# Nanobody design against the BACK domain of Kelch repeat and BTB domain-containing protein 2

The target was the BACK domain of Kelch repeat and BTB domain-containing protein 2 from Pongo abelii: CVRLLSFADLFSCEELKQSAKRMVEHKFTAVYHQDAFMQLSHDLLIDILSSDNLNVEKEETVREAAMLWLEYNTESRSQYLSSVLSQIRIDALSEVT

The starting binder was this nanobody (both chains are numbered sequentially as shown): QVQLVEYGGGSVQAGGYLRLSCVASGSTFLLLVMGWYRQAPGKERELVASIDYLRTTNYADSVKGRFTISRDNAKNTVYLQMNSLKPEDTAVYYCAARKFSSREYAYWGQGTQVTVSS

Here is the predicted structure of the unmutated complex.
Amino acid sequence: CVRLLSFADLFSCEELKQSAKRMVEHKFTAVYHQDAFMQLSHDLLIDILSSDNLNVEKEETVREAAMLWLEYNTESRSQYLSSVLSQIRIDALSEVT
Amino acid sequence: QVQLVEYGGGSVQAGGYLRLSCVASGSTFLLLVMGWYRQAPGKERELVASIDYLRTTNYADSVKGRFTISRDNAKNTVYLQMNSLKPEDTAVYYCAARKFSSREYAYWGQGTQVTVSS
Repeated sequence: CVRLLSFADLFSCEELKQSAKRMVEHKFTAVYHQDAFMQLSHDLLIDILSSDNLNVEKEETVREAAMLWLEYNTESRSQYLSSVLSQIRIDALSEVT
Repeated sequence: QVQLVEYGGGSVQAGGYLRLSCVASGSTFLLLVMGWYRQAPGKERELVASIDYLRTTNYADSVKGRFTISRDNAKNTVYLQMNSLKPEDTAVYYCAARKFSSREYAYWGQGTQVTVSS
């Protein structure tokens, strides 16, 4: 379902995109380790992580998914650190004590 | 690639203190689990302290209460404050880093000597 989400977004197929998004939300714990998840665009990742409909038992799972996504391609994804970490309530700059 | 450089090693008398720092190059510091290892001559390298992206810390029993690990994410730097030093703390201290998703430390500094004389 994650590859379908990326496909639907690339071609602006909004009905398909929302259907695929609901599938990813429902199966989140099963899919966030998949390579297709690691290839999500930044905008799709944020859309998924911010969803109130994620089928997860623990917020730690959402934090893990975000960290894995960032680690997958740190060169290209370093620009997104602040935005992604803010979705999981981690402010990179304000963490200094 | 992550490069790590340790600072602050030296010689001190027992009961003294030292502060080690480790500066990481690269843009990924926020994602890393940072650790300090030490190795005395003829002994296995051992984990002394670690700190993750949430600032959750772990310490070896031998240093608990005496050593404090901390991180400054704005400066890409991890610190080890070493108080109440003992001759048994004499070792080469290594800064190490791993990805959040990895169990093994993949990035290592060159090491800095700490010598505690009685």

All structures and binding effects here were computed rather than measured, and may be mistaken.

1. L54P+K99R gave a predicted gain over the starting design. In CDR2, proline kept leucine's contact with target I90 and added L93. In CDR3, arginine lay against target E71 as lysine had, but also hydrogen-bonded to its backbone. The binder shifted: its Y53 left target I90 for L85 and I88 and formed a backbone hydrogen bond to R63, while its L30 and L31 lost target A92 and M67, respectively. Proline restricts the backbone and may have favored this fit, though neither replacement was tested alone. This mutant became the current lead.

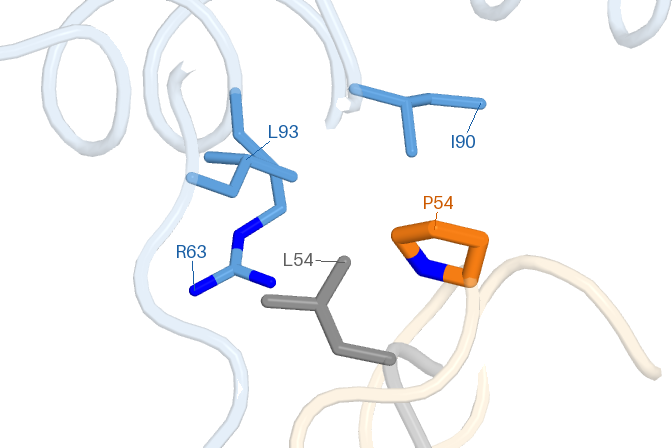
L54P beside target R63, I90 and L93, with the old side chain in gray, the new one in orange and the target's residues in blue. The close-ups each come from a single predicted structure, whose polar contacts are dashed; the text follows the consensus of the predictions, so the two can differ.

2. D52E+F100R was predicted to diminish binding greatly. Binder position 52 lost its salt bridge to target R63. Arginine at 100 stayed against target M67 and formed salt bridges with E64 and E71, but lacked phenylalanine's backbone hydrogen bond to E71. Binder T56 and T57 also lost hydrogen bonds to the backbone of target S94 and E95. Exposed charge pairs compete with water, and the new ones may have been poor compensation.

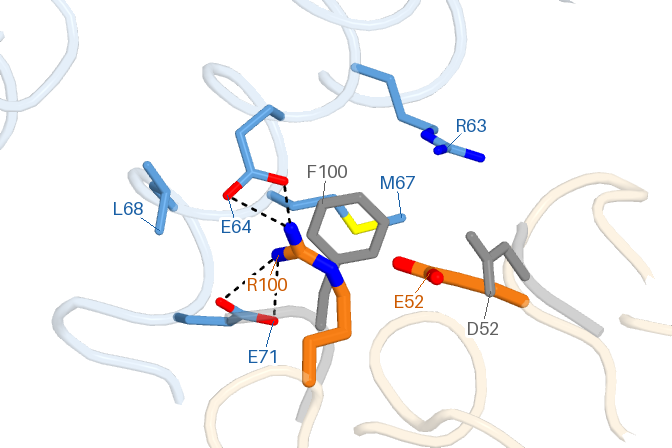
F100R and D52E with target R63, E64, M67, L68 and E71.

3. S27L+Y53F+N58R was expected to be a weaker binder than the current lead. Phenylalanine at 53 retained tyrosine's contacts with target R63, M67, L85 and I88 and added I90. Binder positions 27 and 58 only grazed the target, before and after. Binder T57 lost its backbone pairing with target T97, which perhaps outweighed the extra nonpolar contact.

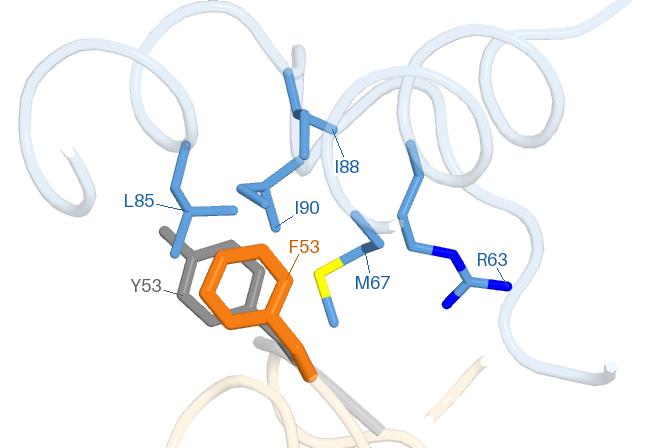
Y53F among target R63, M67, L85, I88 and I90.

4. L31W+Y53W+R55L brought a large predicted loss. No reliable complex emerged, so only the old contacts offered clues. Binder L31 in CDR1 had rested on target L70 and L81, and binder Y53 on M67, L85 and I88, whereas binder R55 had been peripheral. Two tryptophans may have been too bulky for this hydrophobic surface.

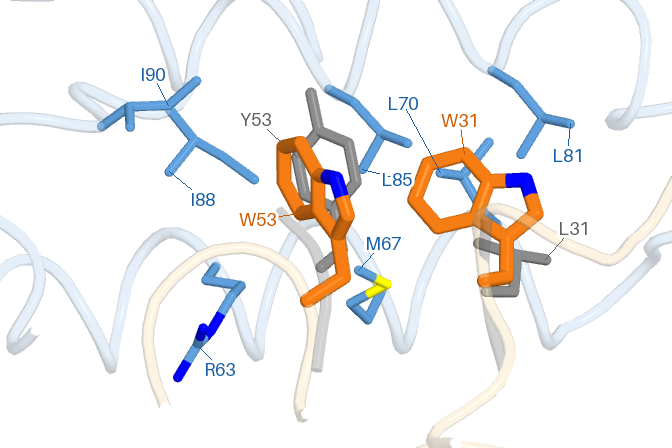
L31W and Y53W laid onto the earlier design's pose, with target R63, M67, L70, L81, L85, I88 and I90.

5. L31I+D52E+N58Y was predicted to boost binding. Isoleucine at 31 kept leucine's contacts with target L70 and L81 and added M67 and L85, suggesting that its branching suited these nonpolar helix faces. Glutamate at 52 preserved the salt bridge to target R63, unlike in mutant 2, so the effect of D52E seemed to depend on its companions. Position 58 still only brushed target T97, while binder R55 gained a salt bridge to E95. All three replacements were carried forward in the new current lead.

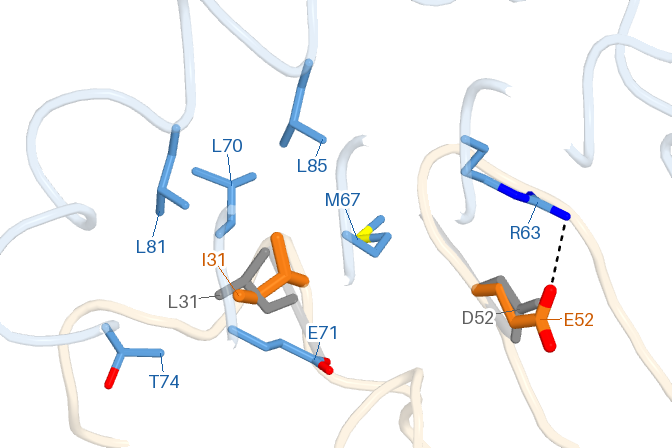
L31I and D52E with target R63, M67, L70, E71, T74, L81 and L85.

6. S27G+P54I+F100W was expected to be a much weaker binder. Tryptophan at 100 reproduced phenylalanine's contacts, and glycine at 27 gave up only marginal ones. Isoleucine at 54, however, met target R63 and L85 instead of proline's partners, I90 and L93. Binder L30 and I31 both lost target L85, and binder Y53 lost its hydrogen bond to R63. Removing proline may have unsettled the loop and its neighbors.

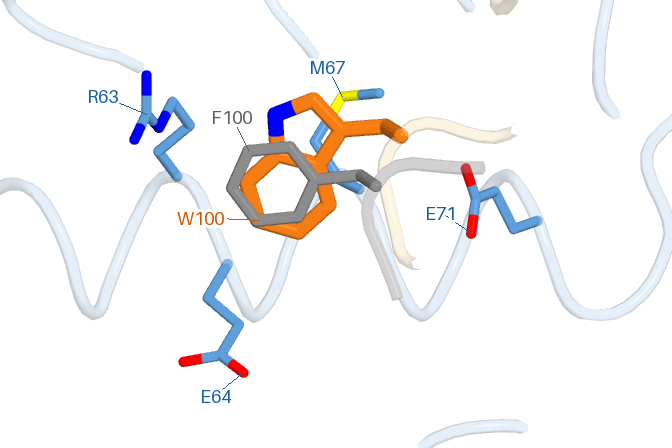
F100W beside target R63, E64, M67 and E71.

7. For L30F+E52D+R99I, the predicted loss was severe. The binder could not be placed with confidence. Its L30 had lain against target L81 and L85, its E52 had paired with R63, and its R99 had hydrogen-bonded to the backbone of E71. Aspartate at 52 had reached target R63 in an earlier lead, so suspicion fell more on the bulky ring at 30 or on isoleucine at 99, whose side chain cannot donate a hydrogen bond.

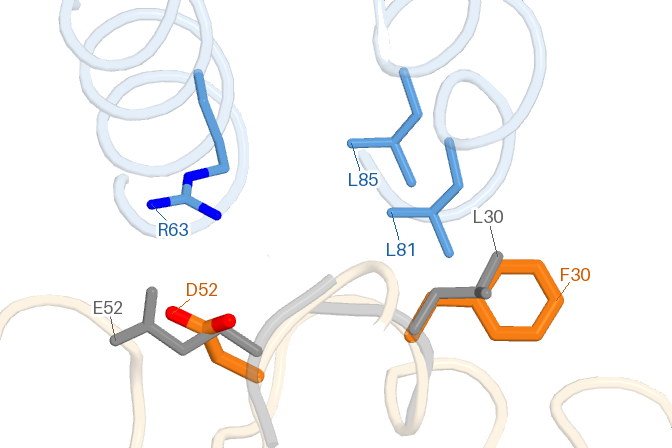
L30F and E52D with target R63, L81 and L85.

8. T28V+T56R+R99Y was predicted to diminish binding sharply. Valine at 28 touched target T74 just as threonine had. At 56, threonine had hydrogen-bonded to target R63 and the backbone of S94; arginine instead paired with E60 and brought its positive charge close to R63. Binder T57 lost its backbone pairing with target E95 and T97, and tyrosine at 99 lacked arginine's hydrogen bond to E71. The new salt bridge apparently could not offset these disruptions.

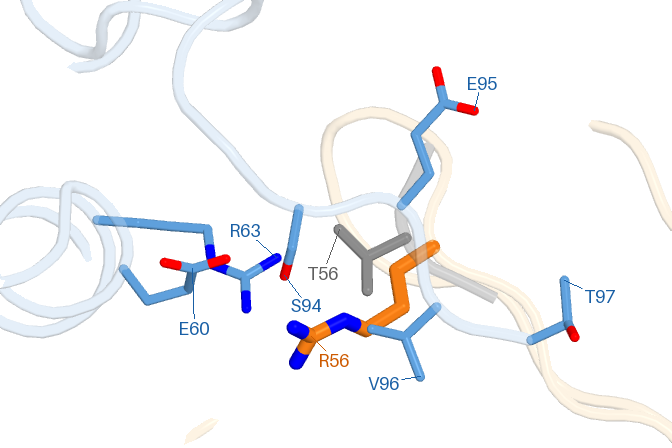
T56R with target E60, R63, S94, E95, V96 and T97.

9. R55G+Y58N+Y105F produced a predicted loss. Glycine at 55 removed the salt bridges that arginine had made with target D91 and E95, and neighboring binder T56 lost its contacts with S94 and V96. Position 58 had scarcely met the target and position 105 had no stable contact, making the missing positive charge beside this acidic loop region the likeliest cause.

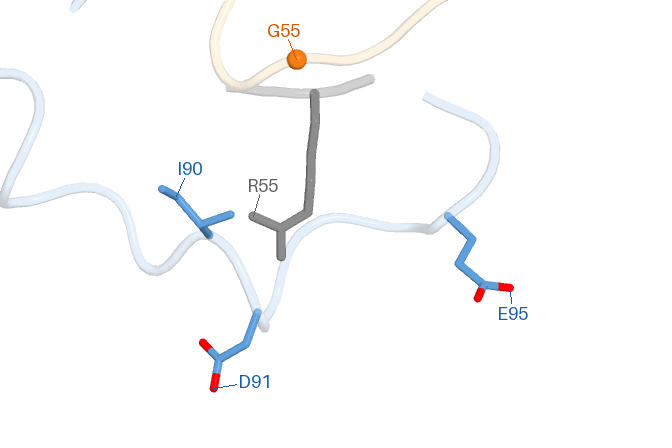
R55G near target I90, D91 and E95.

10. S27D+T28V+R99K was expected to bind far more weakly than the current lead. No dependable pose was found. Binder S27 had skimmed target S78 and L81, and binder T28 had touched T74. Lysine at 99 retained the charge but, in the starting design, had lacked arginine's hydrogen bond to the backbone of target E71. That difference, or an acid near target L81, may have mattered, but the contacts did not explain so large a drop.

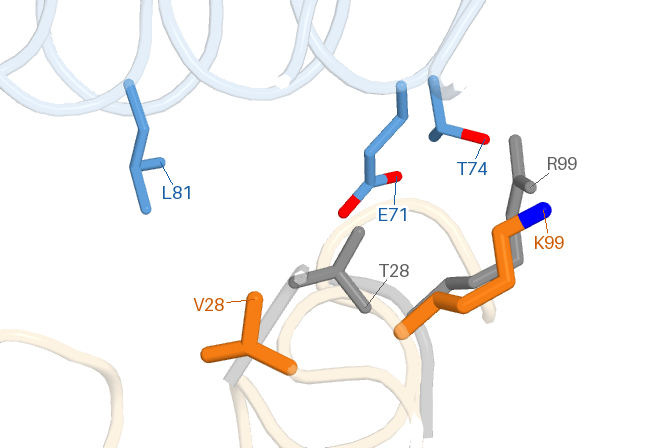
R99K and T28V with target E71, T74 and L81.

11. A large predicted loss followed Y53F+P54V+Y58F. The complex could not be modelled reliably. Phenylalanine at 53 had preserved its local contacts in mutant 3, and binder Y58 had been marginal. That left the removal of binder P54, which had sat against target I90 and L93, as a plausible cause, consistent with mutant 6.

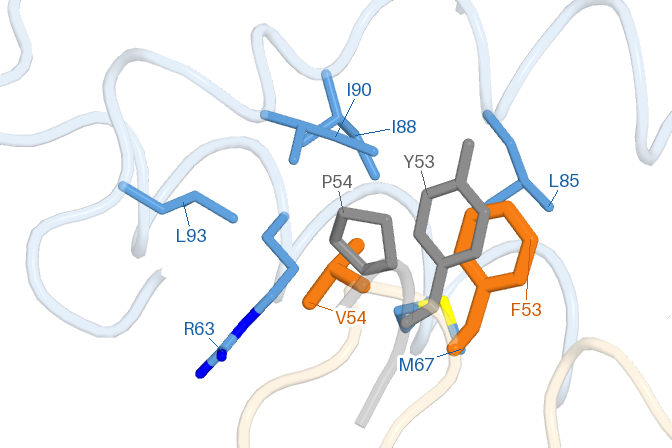
Y53F and P54V with target R63, M67, L85, I88, I90 and L93.

12. E52D+Y53M was predicted to diminish binding markedly. Again there was no trustworthy pose. Aspartate shortened the binder side chain that had paired with target R63, and methionine replaced the ring that had spanned target M67, L85 and I88. Since aspartate had been tolerated earlier, a flexible chain was perhaps a poor substitute for the flat ring.

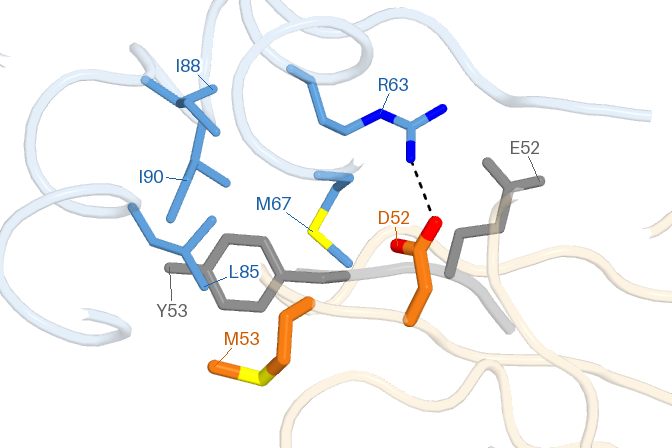
Y53M and E52D with target R63, M67, L85, I88 and I90.

13. T56F+S101N was expected to be a far weaker binder. Its position on the target was unresolved. Binder T56 had hydrogen-bonded to target R63 and S94, and binder S101 to target E71 through both backbone and side chain. Both replacements exchanged a small hydroxyl-bearing residue for something larger, probably disturbing these close polar fits.

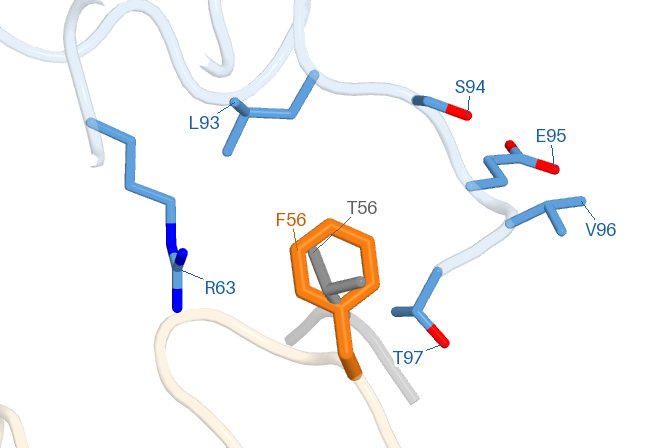
T56F with target R63, L93, S94, E95, V96 and T97.

14. With I31E+E52Q+T56I came a steep predicted loss. No convincing complex was obtained. Glutamate at 31 put a charge where isoleucine had met target M67, L70, L81 and L85. Glutamine at 52 removed the charge that had paired with target R63, and isoleucine at 56 removed a hydrogen-bonding hydroxyl. Any of these could have been responsible.

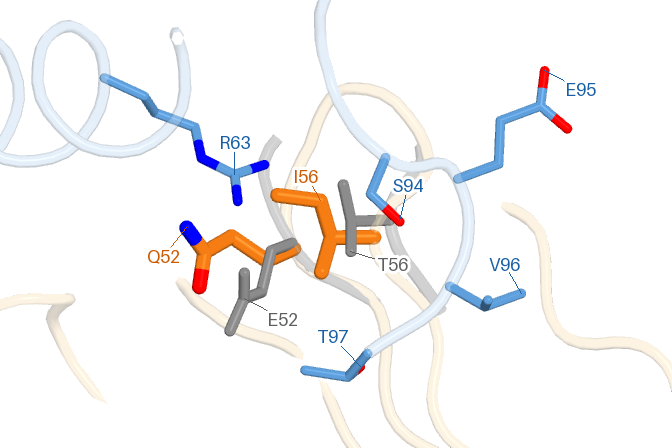
T56I and E52Q laid onto the earlier design's pose, with target R63, S94, E95, V96 and T97.

15. L30M+R99E was predicted to diminish binding. Methionine at 30 kept leucine's contact with target L85 but lost L81. Glutamate at 99 still lay against target E71, but lacked arginine's hydrogen bond to its backbone and set two negative charges side by side. Repulsion and reduced packing may both have contributed.

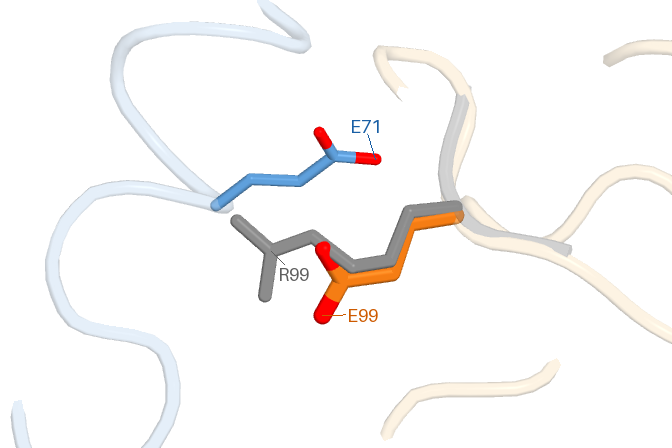
R99E beside target E71.

16. L30Y+T57I+F100L gave a large predicted loss. Binder T57 had paired with the backbone of target E95 and T97, whereas isoleucine only skimmed V96 and T97. Tyrosine at 30 lost target L81. Leucine at 100 kept target M67 and the backbone hydrogen bond to E71, but traded R63 and E64 for L68. Binder I31 also left target L81 and L85, suggesting that the interface had loosened broadly.

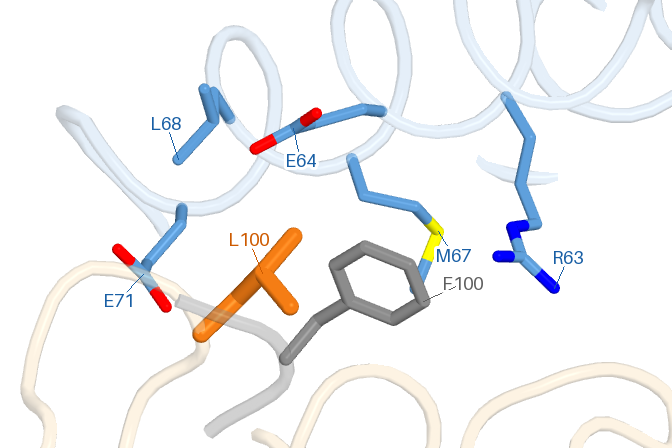
F100L with target R63, E64, M67, L68 and E71.

The best design overall was mutant 5, which carried L31I+D52E+P54's parent replacement L54P, together with N58Y and K99R. It was expected to be a much stronger binder than the starting design, although its modelled interface was only moderately certain.

Its sequence was: QVQLVEYGGGSVQAGGYLRLSCVASGSTFLILVMGWYRQAPGKERELVASIEYPRTTYYADSVKGRFTISRDNAKNTVYLQMNSLKPEDTAVYYCAARRFSSREYAYWGQGTQVTVSS

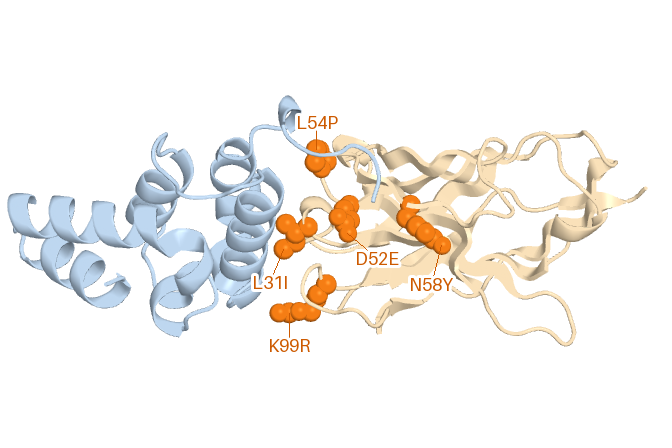
The whole final complex, with the target in pale blue, the binder in pale orange and the side chains that differ from the start as orange spheres.

Because replacements were always combined, the preferences at single positions remained inferences. The predictions favored covering the target's hydrophobic surface, formed by M67, L70, L81, L85, I88, I90 and L93, with medium aliphatic side chains at binder positions 30 and 31, tyrosine at 53 and proline at 54. Around it, they favored an acid at binder position 52 for target R63, arginine at 55 for D91 and E95, and threonines at 56 and 57 to hydrogen-bond along the loop from S94 to T97. In CDR3, they favored arginine at 99 and serine at 101 to hold target E71, with phenylalanine at 100 lying over R63, E64 and M67.

The predictions disfavored mutants with larger rings at binder positions 30, 31 or 53, a charge at 31, or no proline at 54. They also disfavored those that replaced the small hydroxyl-bearing residues at 56, 57 or 101, or put like charges beside target R63 or E71. New salt bridges did not rescue mutants that lost hydrogen bonds to the target's backbone.